Mutating a minibinder against a Cutaneotrichosporon ABM domain

An arginine reaches out from one strand of the target, an ABM domain-containing protein from Cutaneotrichosporon, beside a surface of helices offering both hydrophobic patches and more basic side chains. A helical minibinder of 92 residues was modelled against this site. All structures and binding changes here were computed, and none was measured.

Target: MSFYVIASMRAVSAQAADELAVLFTACREHAEKHEPGTLQYQPVRDMQDPLKFKVFEQYAGPEAVAAHTKTDVYRALGRAGKTLFEGGSKGITIERFQAVDAKGKL

Starting binder: SLSPEARELLGIYIQDFLQRFWIAHGDDEDETTLDTFAAAFADFKRKARQKAEEARARHGSSEQLELNLEAISALESMPAEDLLEVFKEQLR

In silico complex, binder last:
């Protein structure tokens, strides 16, 4: 059963946002080419506040998350975020969702 | 024994915690002790339980909420030592 994730964070500065954009792009490209269980990985930037980022994610199951978090690109993003994200690790919000089912099964 | 749906949710909770712990502590061996890991895990479980119980109090129960509570109960039964080994394996 697939599920969805929205990660939210904010860069400390415009320079940090530019560096993060490179790292986010690397994660997206790796997911597209090498992570069959990561069904979606789309970093996005707020249209009015360029320091505000979200990542829209979809995983085939918990094993896909384990595979995603083992990647060098994911770990590089996490390490950089300690100084590039406002609030470091504590500034990251992660929310998890399941698809809406019109029959109300969930 | 867990239902298949609750077992899937348990896996999701486990990966949620492991990801949050890695984000907070990375692979820093000085910060990856059983004591630090167990304290973080206890806090995670408490918050997960609290969020689910607040949802039930505010909105009543649902099939989805009961599955989450079943998974949370299973999570609460997991020894921190076992989960730390899973974390270490995933770092490899």
């Amino acid at each position: 059963m697939s599920f969805y994730v929205i990660a939210s964070m904010r860069a400390v500065s415009a320079q940090a946002a530019d560096e993060l954009a490179v790292l986010f792009t690397a994660c997206r490209e790796h997911a597209e080419k090498h992570e069959p269980g990561t069904l979606q990985y789309q970093p996005v930037r707020d249209m009015q506040d360029p320091l505000k980022f979200k990542v829209f994610e979809q995983y085939a199951g918990p094993e896909a998350v384990a595979a995603h978090t083992k990647t060098d690109v994911y770990r590089a993003l996490g390490r950089a975020g300690k100084t590039l994200f406002e609030g470091g690790s504590k500034g990251i919000t992660i929310e998890r969702f399941q698809a809406v089912d019109a029959k109300g099964k969930l | 024994s867990l239902s298949p749906e609750a077992r899937e949710l348990l896996g999701i909770y486990i990966q949620d915690f492991l990801q949050r712990f890695w984000i907070a502590h990375g692979d820093d061996e000085d910060e990856t002790t059983l004591d630090t890991f167990a304290a973080a895990f206890a806090d995670f479980k408490r918050k997960a339980r609290q969020k689910a119980e607040e949802a039930r109090a505010r909105h009543g129960s649902s099939e989805q909420l009961e599955l989450n509570l079943e998974a949370i109960s299973a999570l609460e039964s997991m020894p921190a030592e076992d989960l730390l080994e899973v974390f270490k394996e995933q770092l490899r």

The binder's first helix ran from target F3 and P62, past that arginine, R96, to target Y74 and S89. Its fourth helix met target R75. Each mutant was made from the best design so far, the template, and compared with it.

1. G26R replaced a binder loop glycine that grazed target K82. Swapping it in was predicted to leave a much weaker binder. No reliable complex emerged, perhaps because a long cation was unwelcome near target R79 and K82, or because the loop needed glycine's flexibility.

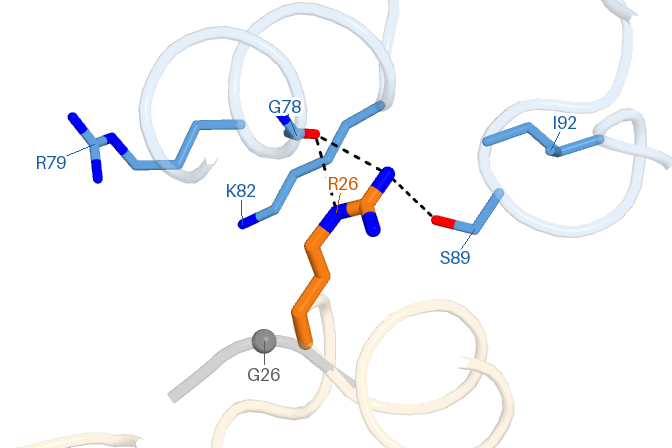
G26R near target R79, K82 and S89, with the old side chain gray, the new one orange and target residues blue. Only one of the repeated predictions is pictured each time, with dashes for its possible hydrogen bonds; a bond that most other predictions lack is treated as absent in the text.

2. Q90M altered a fourth-helix residue whose backbone hydrogen-bonded to target R75. My reading of the model was that it weakened binding. Methionine kept that bond, so the contacts did not explain the loss.

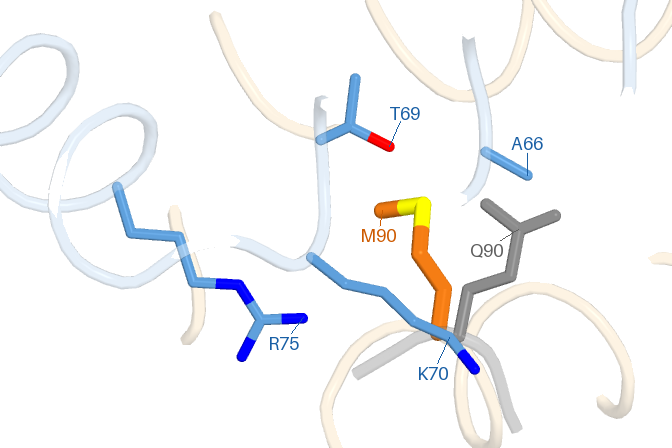
Q90M beside target T69, K70 and R75.

3. I12W/D16W/A24T changed the first helix, where I12 packed against target F3 and P62, D16 formed a salt bridge with target R96, and A24 brushed target K82 and S89. The mutant was computed to be a poorer binder than the template. W12 spread over more surface, but W16 merely lay against target R96, and binder R20 lost its bond to the target I94 backbone. Extra packing may not have repaid the lost polar contacts.

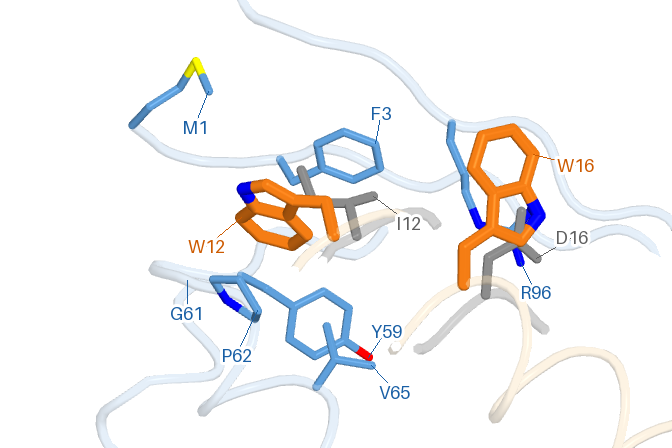
I12W and D16W with target F3, P62 and R96.

4. W22Q/Q90R replaced the binder tryptophan lying on target Y74, R75 and G78, and the glutamine whose backbone bonded to target R75. Swapping in both left an equally good predicted binder, and the template stayed. Q22 and R90 each hydrogen-bonded to target T69, and R90 also lay along target K70. Gains and losses may have cancelled.

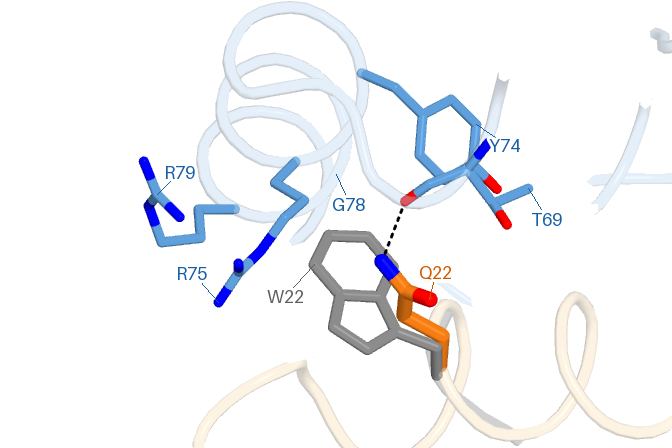
W22Q among target T69, Y74 and R75.

5. W22R/D27G/E63Q removed that same tryptophan, the binder's salt bridge to target R79, and a glutamate skimming target K105. The calculation suggested that binding weakened sharply. There was no dependable pose to inspect, but adding a cation and removing an acid near target R75 and R79 plausibly hurt.

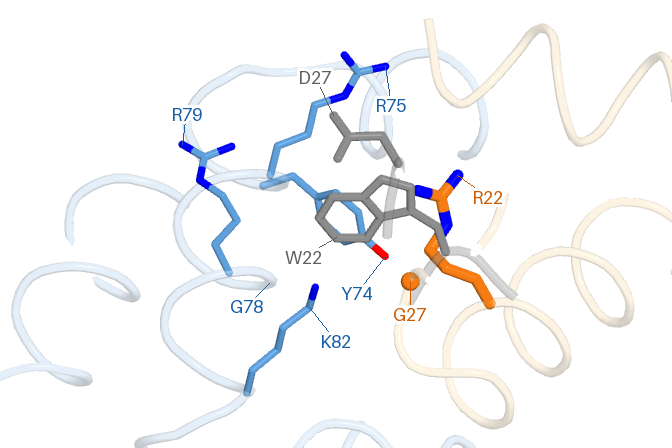
W22R and D27G near target Y74, R75 and R79.

6. W22Q alone again took the indole off target Y74, R75 and G78. This was likely a better binder by prediction, and it became the template. Q22 hydrogen-bonded to the target T69 backbone, while binder D27 gained packing, a backbone bond and a salt bridge with target R75. The smaller side chain probably let that arginine reach the loop. In hindsight, Q90R seemed to have offset this benefit in mutant 4.

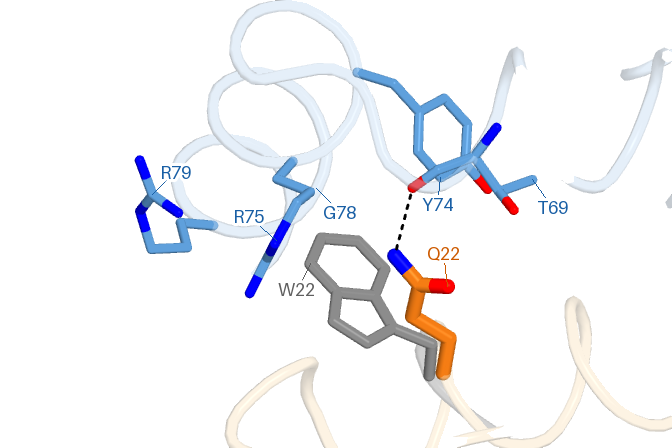
W22Q with target T69, R75 and R79.

7. D16N/Q22M changed the binder's partners for target R96 and the target T69 backbone. The swap was predicted to leave a far weaker binder. N16 hydrogen-bonded to the arginine without pairing charges, and M22 rested on target Y74 without the backbone bond. Either loss could have been responsible.

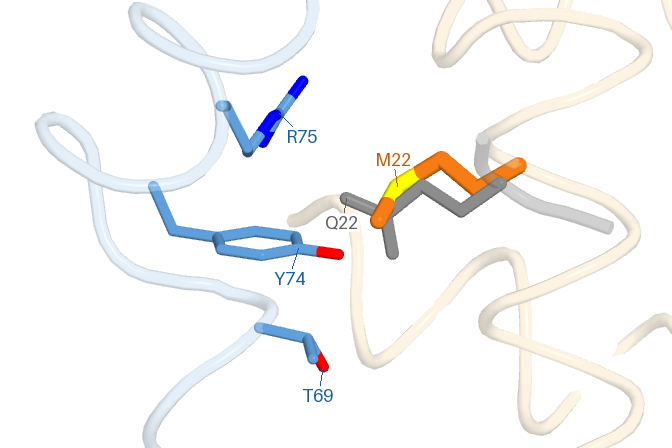
Q22M beside target T69, Y74 and R75.

8. E8D shortened a first-helix acid that only skirted target M1, A60, G61 and P62. The model indicated unchanged binding, and the template stayed. D8 was similarly peripheral, so presumably neither acid contributed much.

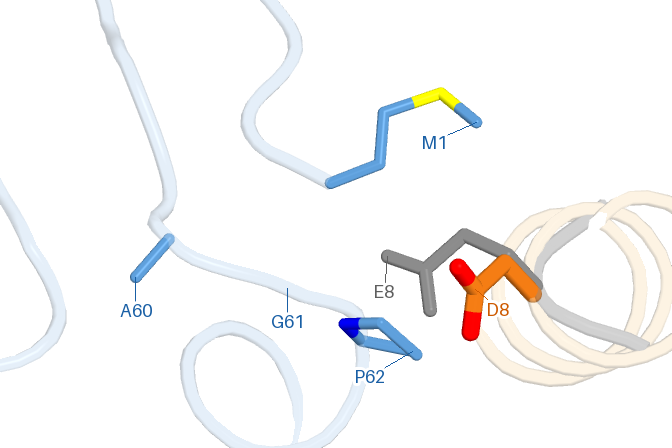
E8D near target M1, G61 and P62.

9. E63R/L91Q changed a binder glutamate at the fringe of target K105 and L106, and a leucine packed against target K70. The mutant was likely poorer than the template in predicted binding. R63 stayed marginal, while Q91 kept the backbone bond to target R75 but left the lysine. Binder D27 also lost its backbone bond to that arginine, suggesting a loosening of this end.

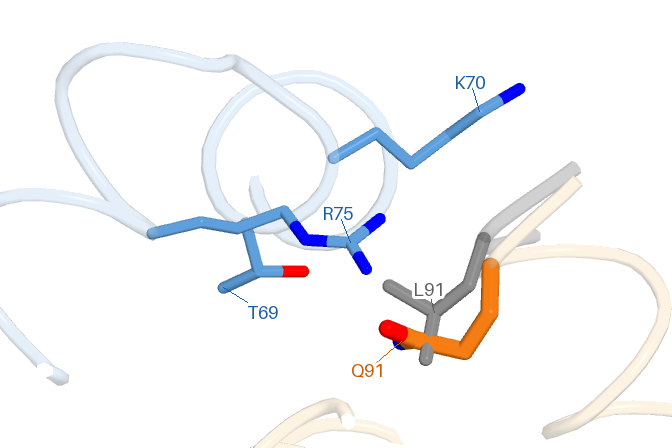
L91Q with target T69, K70 and R75.

10. G11I/Q19F/Q64Y enlarged three binder residues: G11 was just within reach of target P62, Q19 packed on target T69 and I94 and hydrogen-bonded to target Y74, and Q64 engaged target Q98 and L106. Swapping these in left a much weaker computed binder, with no trustworthy pose. Crowding or the loss of Q19's polar tip were plausible causes, but could not be separated.

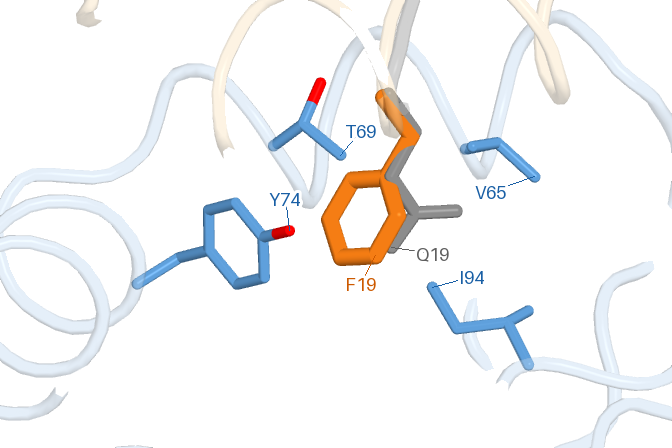
Q19F laid onto the template's pose, with target T69, Y74 and I94.

11. L91E put an acid in place of the binder leucine on target K70. My reading of the prediction was that binding weakened greatly. E91 formed no salt bridge and lost the packing, binder Q22 released target T69, and binder D27 loosened on target R75. As with glutamine, a polar group seemed a poor substitute for leucine against the lysine's aliphatic stem.

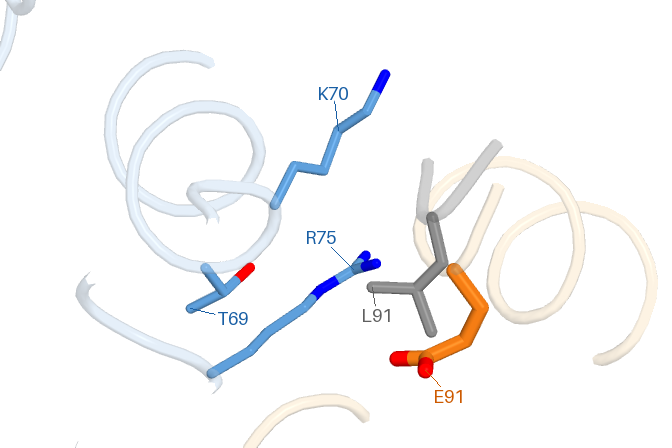
L91E beside target K70 and R75.

12. A24E/N68E changed a binder alanine grazing target S89 and a third-helix asparagine with no lasting target contact. The mutant was predicted to bind better and became the template. E24 formed a salt bridge with target K90, while E68 stayed clear, and binder Q64 lost its bond to target Q98. The new charge pair was the likeliest reason for the gain, though it was not tested alone.

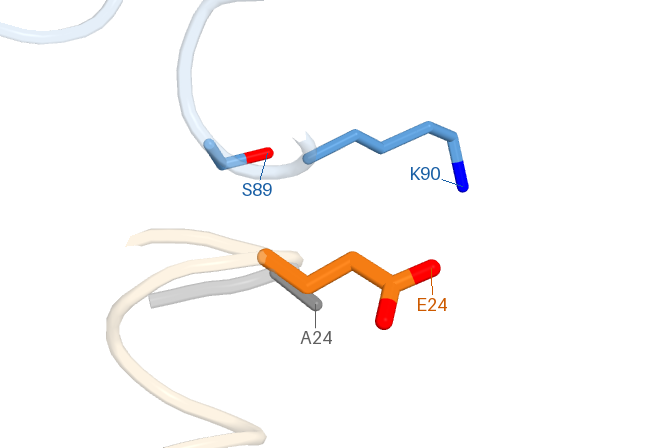
A24E with target S89 and K90.

13. I12M/D27W/Q64W replaced the binder isoleucine on target F3, P62 and R96, the aspartate bridging target R75 and R79, and a glutamine resting on target Q98. The swap was computed to leave a far weaker binder. All three new side chains found packing, but the pose shifted and the loop's salt bridges vanished. Tryptophan lying on the arginines probably could not replace an acid pairing with them.

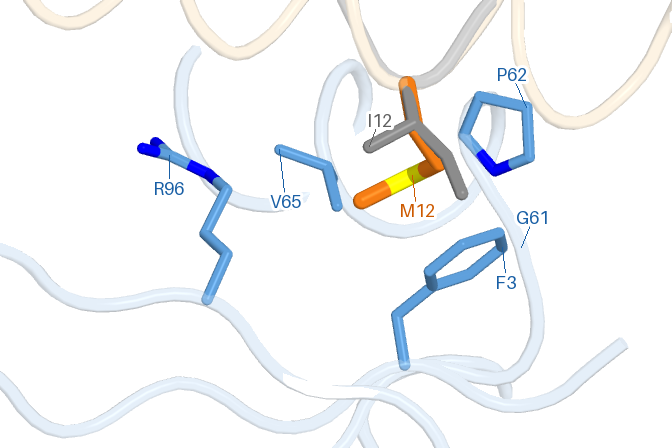
I12M among target F3, P62, V65 and R96.

14. E5R/A6V/E8F changed two binder residues without steady contacts and the glutamate then resting on target P62. The model suggested no real change in binding, and the template stayed. F8 covered target M1, F3, G61 and P62, but binder I12 slipped off that proline, possibly cancelling the gain.

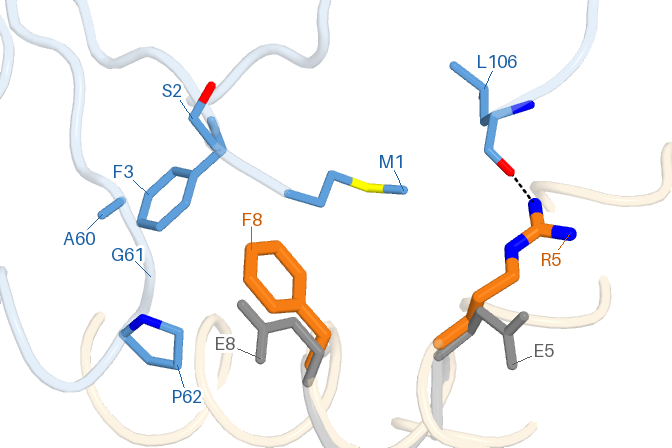
E8F and E5R near target M1, F3, P62 and L106.

15. L18V/M78I altered two binder residues that made no persistent target contact. The mutant was expected to bind more poorly than the template. Neither replacement reached the target, yet binder E24 lost target K90 and binder L91 left target K70. The β-branched side chains may have disturbed the binder's own packing.

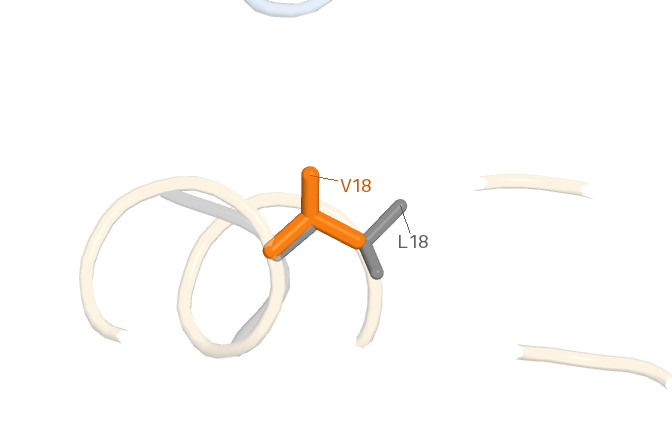
L18V, with no target residue close enough to draw.

16. E5R/I23L/T33D changed the binder isoleucine packed on target S89 and two residues away from the interface. Swapping them in gave a stronger predicted binder, the new template. L23 packed against target I92 and made a backbone hydrogen bond to target K82, while R5 only brushed target M1 and Q98, and D33 remained clear. Leucine's shape may have fitted better, though the three were not separated.

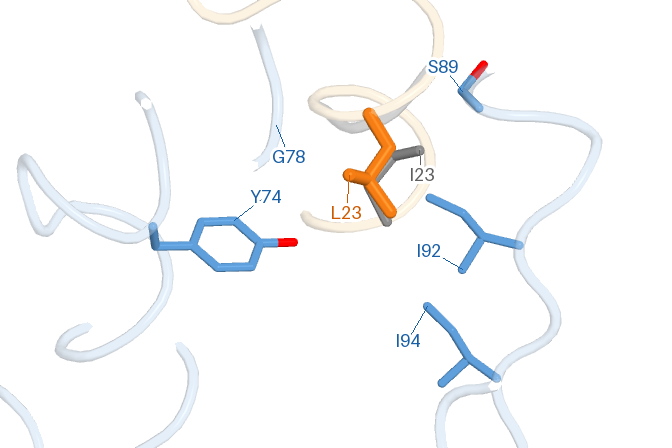
I23L among target Y74, S89 and I92.

17. E8F/L9N/L18V replaced the binder glutamate, now packed and hydrogen-bonded at target M1, and two leucines without regular target contacts. I read the calculation as weakened binding. F8 again covered its patch, but binder R20 lost the target I94 backbone and binder L91 left target K70. Losing the leucines may have unsettled the first helix, and L18V had also been in mutant 15.

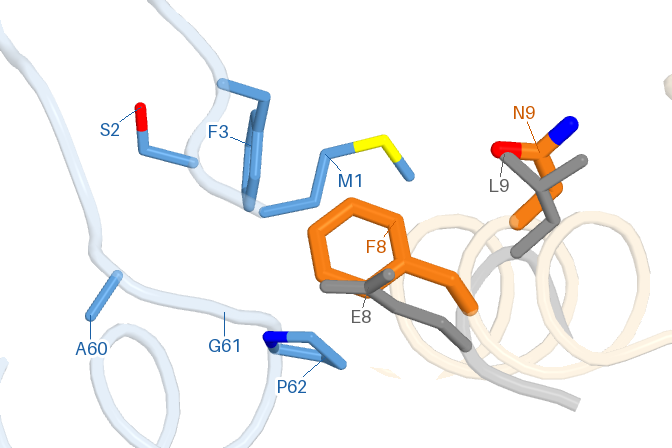
E8F and L9N near target M1, F3 and P62.

18. S1G/E8F/E29P changed the binder's free N-terminal serine, the glutamate on target M1, and a loop glutamate that skimmed target R75. This was likely a better binder by prediction, and it became the template. F8 packed on target M1, F3, G61 and P62, while binder R20 moved from the target I94 backbone to those of S89 and I92. The ring probably helped, and proline may have stiffened the loop, but E8F had brought no net gain in other company.

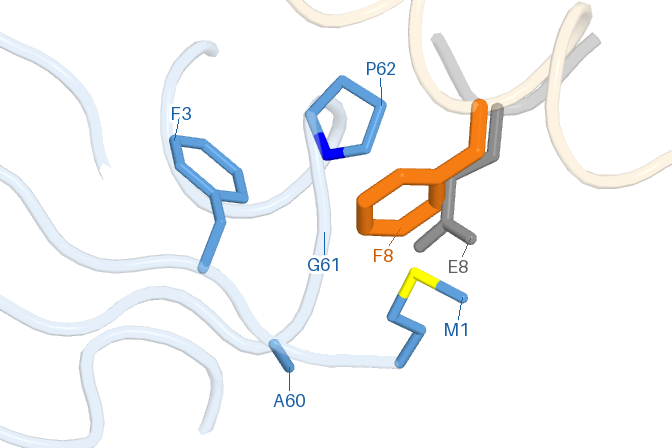
E8F against target M1, F3, G61 and P62.

19. F8E/Q15E/Q64E made acids of that phenylalanine, the binder glutamine on target P62, V65 and A66, and another at the edge of target Q98. The swap was predicted to leave a weaker binder. E8 retreated to target M1, E15 kept the same packing, E64 stayed marginal, and binder R20 reverted to target I94. Losing the ring and putting charge on a nonpolar surface could both have cost.

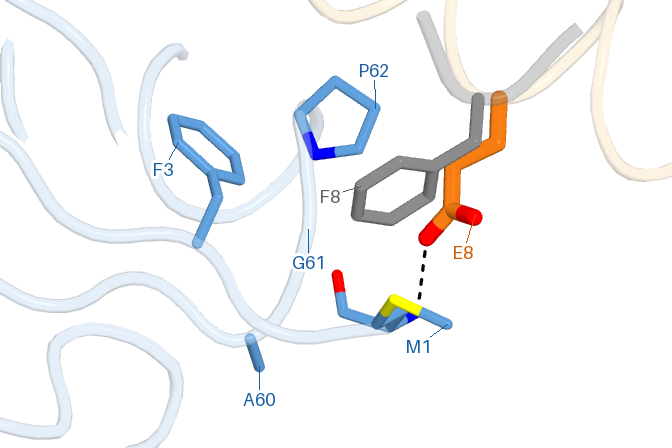
F8E with target M1, F3 and P62.

Mutant 18 was the best overall, predicted to bind far better than the start and with a confidently modelled interface. It carried S1G/E5R/E8F/W22Q/I23L/A24E/E29P/T33D/N68E.

Final binder: GLSPRARFLLGIYIQDFLQRFQLEHGDDPDETDLDTFAAAFADFKRKARQKAEEARARHGSSEQLELELEAISALESMPAEDLLEVFKEQLR

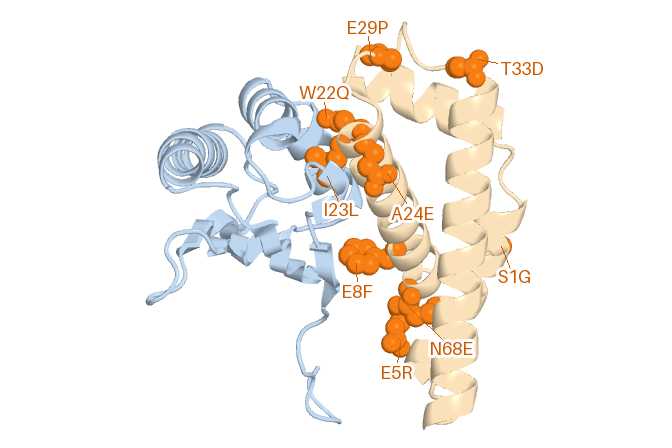
The final complex, with the target pale blue, the binder pale orange and side chains that differ from the start as orange spheres.

For this target, the predictions favored a first helix that was hydrophobic at the F3 and P62 patch and acidic opposite the basic residues. Binder F8 and I12 covered the patch, with neutral Q15 alongside. Acids at binder 16, 24 and 27 paired with target R96, K90 and the R75/R79 pair, respectively. Between them, binder Q19 bonded to target Y74, and binder Q22 and R20 to exposed target backbone. Leucines at binder 23 and 91 packed against target I92 and K70.

The clearest single-mutation preferences were glutamine over tryptophan at binder 22, glycine over arginine at 26, glutamine over methionine at 90, and leucine over glutamate at 91. Combined mutants argued, less directly, against removing the acids at 16 and 27, adding bulk around 11 and 19, or replacing L18. More contact surface alone did not ensure stronger predicted binding.